# Fitting a nanobody to a heme-binding protein

The surface this nanobody covers, on a heme-binding protein from Actinomycetes, combines a helical stretch of phenylalanines and arginines with loops bearing lysines, methionines and a tryptophan. All structures and binding outcomes here are computed rather than measured.

Target: MTQQQPFTVIRIYPDFELRHYPKYVLVQAAIESNFATGANLGFRPLFRFITGDNATSTKYSMTAPVIQEEKGATSQVVSFVLPDGVDEATVPLPRDGTVTITRVAPHEAAVQAFSGGWKEKRVRERASRLLIAVRREGLSPRGTPYFARFDPPWKPGFLKHNEVLVRLDSTE

Starting nanobody: QVQLVESGGGLVQPGGRLRLSCAASGFDFSSALMQWYRQSPGTERELVAAIISYIDYTDYGDSVKGRFTISRDNAKTTVYLEMNSLKPEDTATYYCSAFTPRDDYWGRGTQVTVSS

Modelled complex:
């Protein structure tokens, strides 16, 4: 069974779930593609890293979800989340120049589950709806929405379990 | 020089059993995601089962869960598909596939026919 990124549920709102995410480490691939194809193109460089294509030949378990952020119309960042309990200080440098390691501090996020395709128009609509819902509840988004895929591209039902997320400002 | 050679297909009656094998060579088996796909005439190719060689990870298509079992022998660089309680809708060409750090590779396929 694939390990999932840990979180705790703080509160359930009508249109989203408020969660706390403890700190985590991302392996990120910068991909020149549209949003719909980004996950497929990003998957191999990230798979290469977790199977030992790094400075110490270290292998990591595959986890869920795979995270995707749009950085521009043709620019995507796709990320694997390293398993819970990985010592951040021991994470090796990647060999692939398109791959980077990012350490993420604990944060809150608003999260909405959805299913269906990842066409650009639908993705933007999901992101906009989440931002509107978050602001309606008096919460402050930090940055732009991002997306999580819980099924790998080769699994039947690949599009069944997805989430759109936005990080929130601390109250301070 | 990558080779994936499927074997073990054939004709079997409903409720029967088959064991497919996929002998792999020419790549690092320990860093591969090995998969079985199938395709019937007029349909899209679909995932049947997947296994990662360096951790205990397996996954199955919904239509075969509980009936099929994927396994591997790392010393022989071979992946197996144990098919039990076979049904006519399992009739298809079954393909072995390797998703590796370098590329995707496919076997030629082996035919499985489930018929009275």

Numbering runs sequentially along each chain, not by an antibody scheme. Of the binder's three variable loops, CDR3 starts against the target's helical F43, R44, F47 and R48, CDR1 meets target F47 and W154, and CDR2 reaches the target loop around S61. Each mutant is made from the parent sequence, meaning the best design so far.

## Around the three binding loops

With L33W and D103Y in place, the binder is predicted to underperform the parent sequence. Binder L33 rests against target F47 and W154, while binder D103 only grazes target R44. The mutant cannot be placed reliably on the target. Crowding by the larger rings is plausible, but neither substitution can be blamed alone.

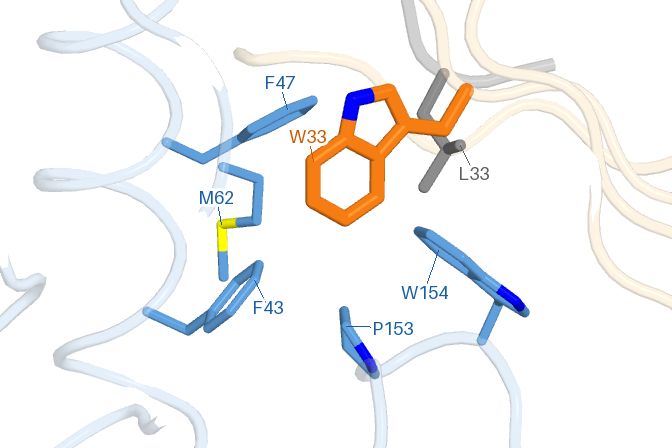
L33W near target F43, F47 and W154, with the old side chain gray, the new one orange and target residues blue. Each close-up shows one of several predicted models, with close polar atoms joined by dashes; the text counts only contacts that most of the models share.

Relative to the parent sequence, Y57I makes the modelled interaction weaker. The CDR2 tyrosine lies against target T2, and with isoleucine no dependable binding position emerges. The shorter side chain may lack the ring's reach.

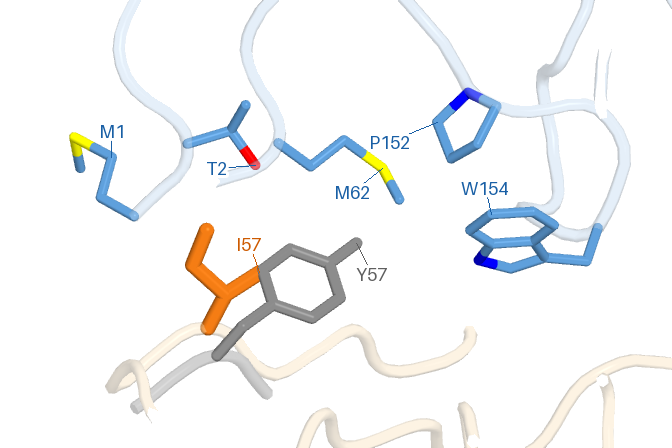
Y57I overlaid on the parent's pose, near target T2, M62 and W154.

S30L probably binds worse than the parent sequence, according to the prediction. The CDR1 serine only brushes target K59 and the mutant's placement is uncertain, so the contacts do not explain the loss.

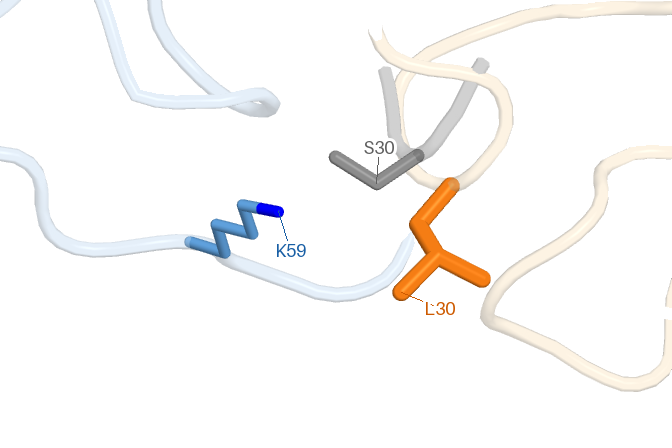
S30L beside target K59.

The F99L mutant is expected to bind less strongly than the parent sequence. Binder F99 nestles against target F43, R44 and F47. Leucine gives no trustworthy arrangement, suggesting that a smaller hydrophobic group cannot replace a ring among these aromatic neighbours.

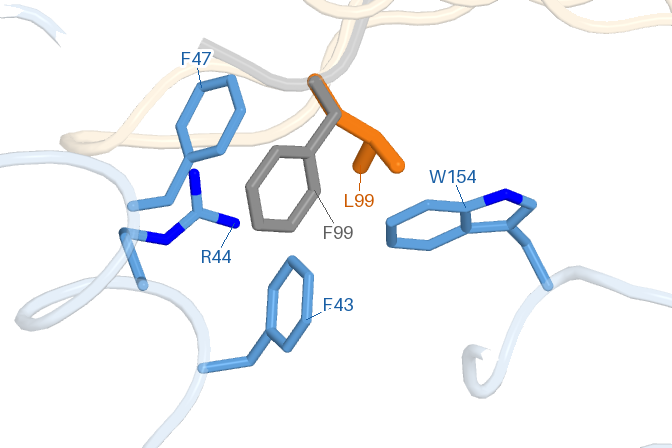
F99L overlaid on the parent's pose, near target F43, R44 and F47.

## The target's K59 to M62 loop

Given I55Q, the binder is predicted to engage the target far more readily. Isoleucine touches target S61, whereas glutamine lies against both S61 and M62 and hydrogen-bonds to the M62 backbone. Its amide may anchor CDR2 in a way a hydrocarbon cannot. Elsewhere, binder S30 and S31 gain hydrogen bonds to target K59 and binder S31 meets target T51, although binder Q35 leaves target W154. I55Q joins the parent sequence.

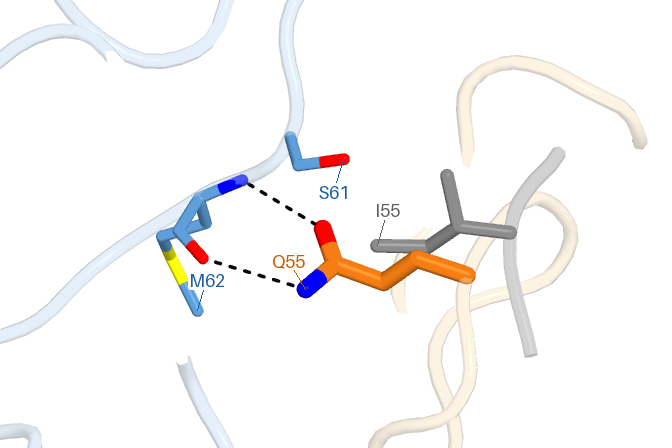
I55Q beside target S61 and M62.

With S31H in place, the modelled binder falls short of the parent sequence. Histidine keeps serine's contacts with target T51 and K59, adding a hydrogen bond to the T51 backbone and packing against K59. However, binder S30 loses its hydrogen bonds to that lysine, and binder P101 loses contact with target F47. The larger residue seems to gain at its neighbours' expense.

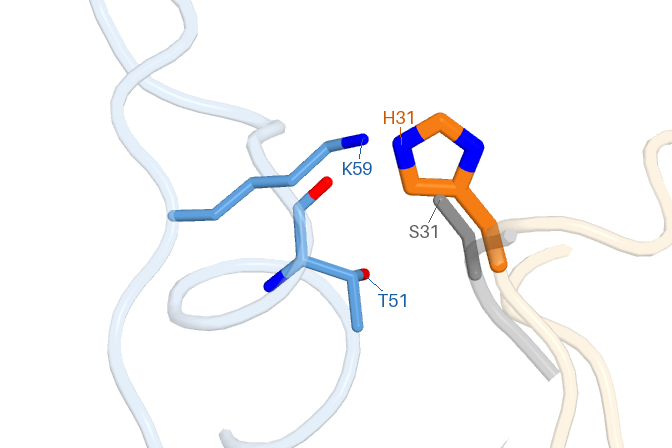
S31H beside target T51 and K59.

## Along the target helix

Relative to the parent sequence, P101L weakens the predicted interaction. The CDR3 proline sits against target F47 and R48, and its backbone hydrogen-bonds to that arginine. Leucine retains only the arginine contacts. Binder S31 also parts from target T51, and binder D103 loses its backbone hydrogen bond to target R44.

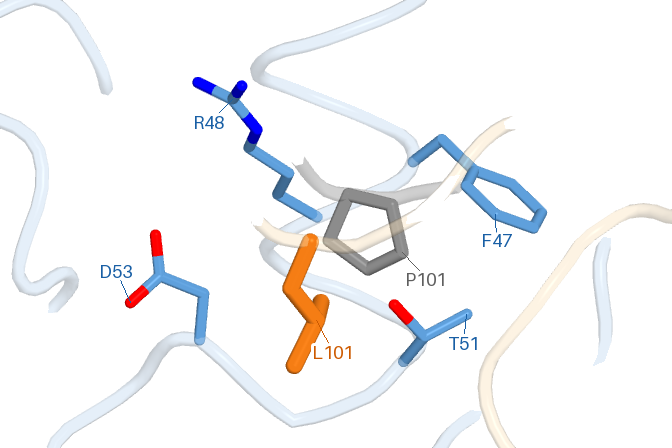
P101L near target F47, R48 and T51.

P101Q is predicted to bind better than the parent sequence. Like leucine, glutamine keeps the contacts with target R48, gives up target F47 and costs binder S31 its packing against target T51. But it also hydrogen-bonds to that threonine's side chain and backbone, which probably accounts for the difference. P101Q is carried forward.

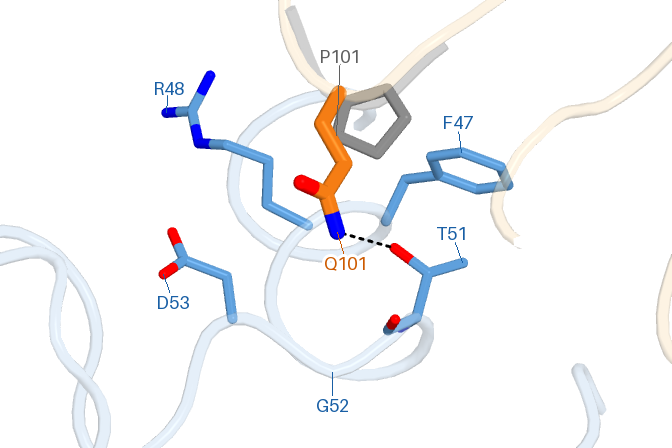
P101Q near target F47, R48 and T51.

The F99M mutant seems, as modelled, to bind less strongly than the parent sequence. Methionine still touches target F43 but loses the ring's contacts with target R44 and F47. Together with F99L, this suggests that the site favors a broad aromatic face.

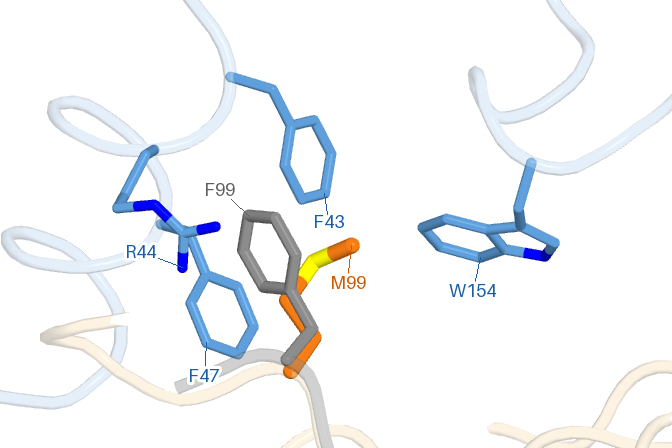
F99M near target F43, R44 and F47.

Carrying S31K and Y54N, the binder is expected to engage the target less readily. Binder S31 hydrogen-bonds to target T51 and K59, while binder Y54 covers target T51, K59 and Y60 and bonds to the Y60 backbone. Both replacements merely skim the surface, and binder S30 and Q101 lose hydrogen bonds too. Charge repulsion near target K59 or loss of the ring could be responsible.

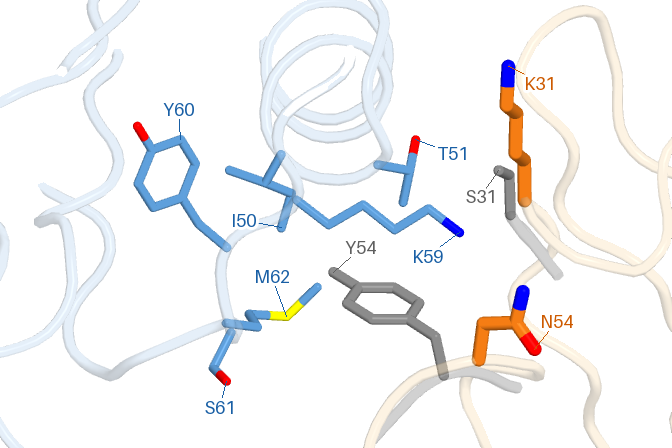
Y54N and S31K near target T51, K59 and Y60.

With S31T and F99Q in place, the binder is predicted to fall far below the parent sequence. No convincing complex forms, leaving in doubt the serine's bonds to target T51 and K59 and the phenylalanine's packing on the helix. Losing the ring fits the earlier results at binder position 99, though threonine may contribute.

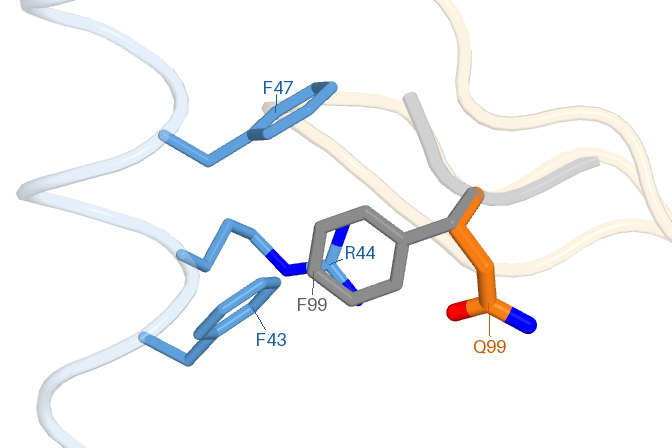
F99Q overlaid on the parent's pose, near target F43, R44 and F47.

## The patch around target F47

Relative to the parent sequence, L33I with S53T makes the computed interaction stronger. Isoleucine keeps leucine's contacts with target F47 and W154 and adds target F43, while binder position 53 makes no lasting contact before or after. Binder Y37 gains a hydrogen bond to the target W154 backbone. Binder Y54 trades target K59 and its Y60 backbone bond for F47, and binder S31 swaps a hydrogen bond to target T51 for packing. A closer fit among the aromatic rings is plausible, but the substitutions are not tested separately. Both are kept.

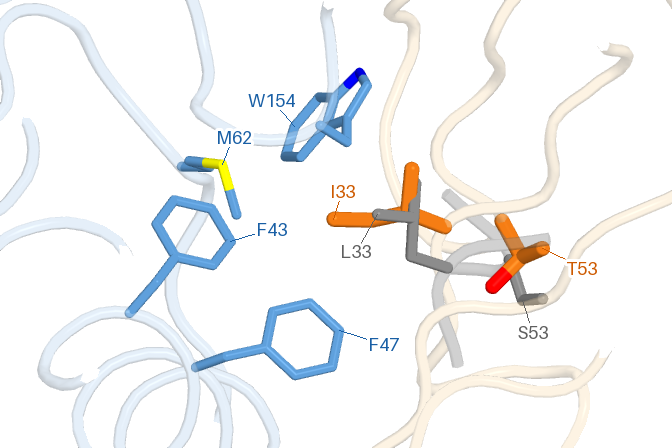
L33I and S53T with target F43, F47, M62 and W154.

Y54M is predicted to bind about as well as the parent sequence. Tyrosine leans on target F47 and T51, and methionine on target I50 and T51. That alternative hydrophobic contact may be enough, even though binder S30, Q35 and Y37 lose interactions. The parent keeps tyrosine.

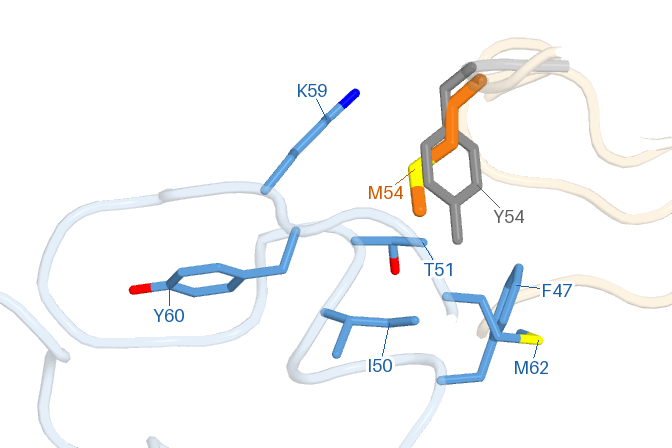
Y54M near target F47, I50 and T51.

The mutant combining Y54R and D103W is expected to bind far less strongly than the parent sequence. Binder Y54 contacts target F47 and T51, and the binder D103 backbone bonds to target R44, but the mutant has no reliable placement. Adding a positive charge and removing a negative one may suit this lysine- and arginine-rich surface poorly, and bulk could also matter.

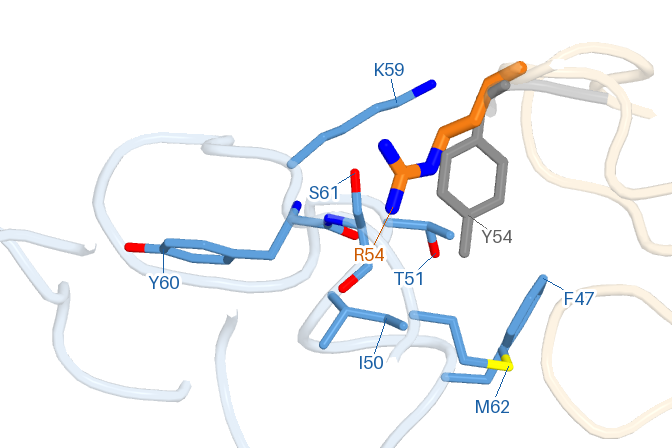
Y54R overlaid on the parent's pose, near target F47, T51 and K59.

## The target's loops and N-terminus

Given Q55I, the binder is predicted to engage the target far less readily. Restoring isoleucine removes the amide that bonds to the target M62 backbone, and the binder's position becomes uncertain. The substitutions adopted since I55Q apparently cannot make up for it.

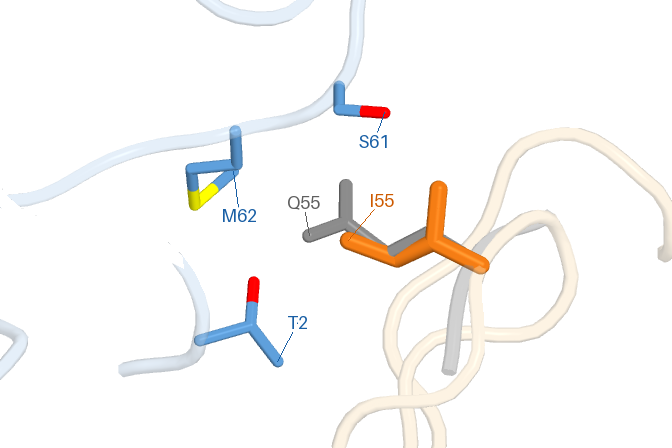
Q55I overlaid on the parent's pose, near target S61 and M62.

With Q55L in place, the modelled binder trails the parent sequence by a wide margin. Leucine touches target S61 but neither packs against target M62 nor bonds to it. Binder Y37 and Y54 lose contacts too, and the salt bridge from binder D62 to target K160 disappears. Because leucine is close to glutamine in size, the missing amide is the likely cause.

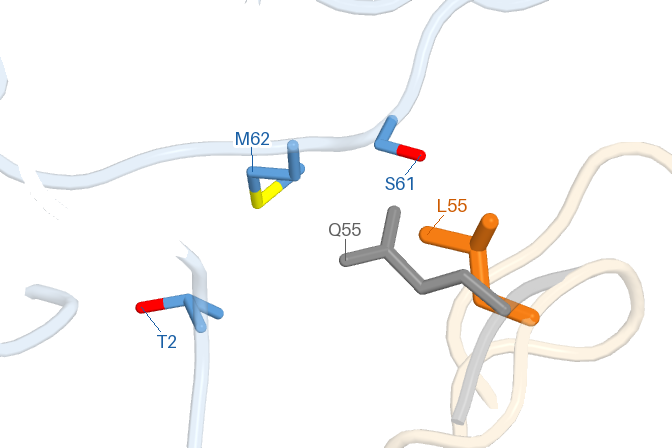
Q55L near target S61 and M62.

Relative to the parent sequence, D56Y makes the predicted interaction neither stronger nor weaker. The CDR2 aspartate has no consistent partner, and tyrosine only grazes target M1, so there seems little to gain or lose. Aspartate stays.

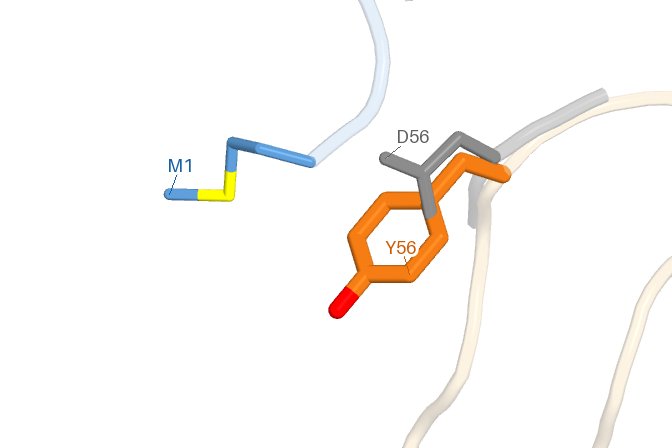
D56Y beside target M1.

S30G probably binds about the same as the parent sequence, according to the prediction. Glycine loses serine's side-chain hydrogen bond to target K59 but keeps the one from its own backbone, suggesting that the hydroxyl is dispensable. The parent retains serine.

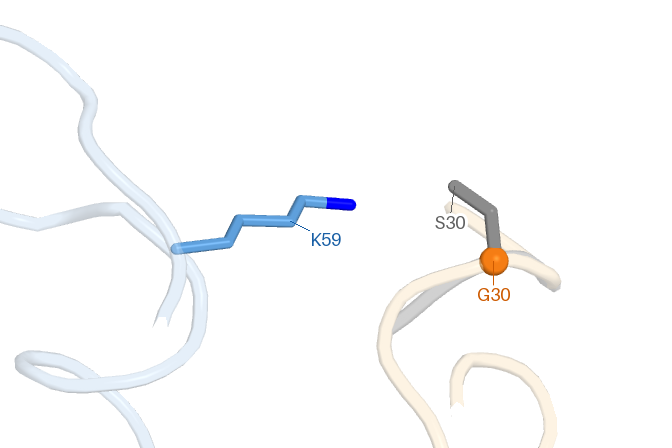
S30G beside target K59.

## The whole interface

The best design carries L33I, S53T, I55Q and P101Q. It is predicted to bind far better than the starting nanobody, with a confidently modelled interface.

Final sequence: QVQLVESGGGLVQPGGRLRLSCAASGFDFSSAIMQWYRQSPGTERELVAAIITYQDYTDYGDSVKGRFTISRDNAKTTVYLEMNSLKPEDTATYYCSAFTQRDDYWGRGTQVTVSS

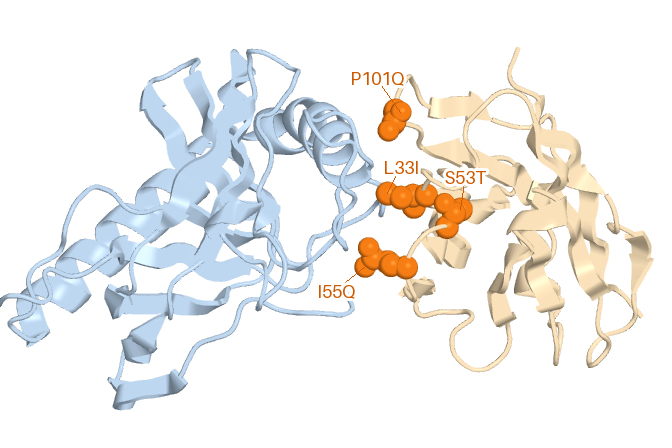
The final complex, with the target pale blue, the binder pale orange and side chains that differ from the start as orange spheres.

The predictions favor hydrophobic packing against target F43, F47 and W154, bordered by well-placed hydrogen bonds. The clearest preference is glutamine at binder position 55, reaching the target M62 backbone. Glutamine at binder position 101 does a similar job at target T51. For packing, the favored binder residues are phenylalanine at 99, tyrosine at 57, tyrosine or methionine at 54, and isoleucine at 33, tested only alongside threonine at 53. Binder D59, D62 and D104 pair with target K155, K160 and R44, though no mutant probes them.

On the binder, the predictions argue against hydrocarbon replacements for either glutamine, giving up the ring at 99, and enlarging positions 30 and 31. Extra positive charge also looks unpromising, although it is tried only in double mutants.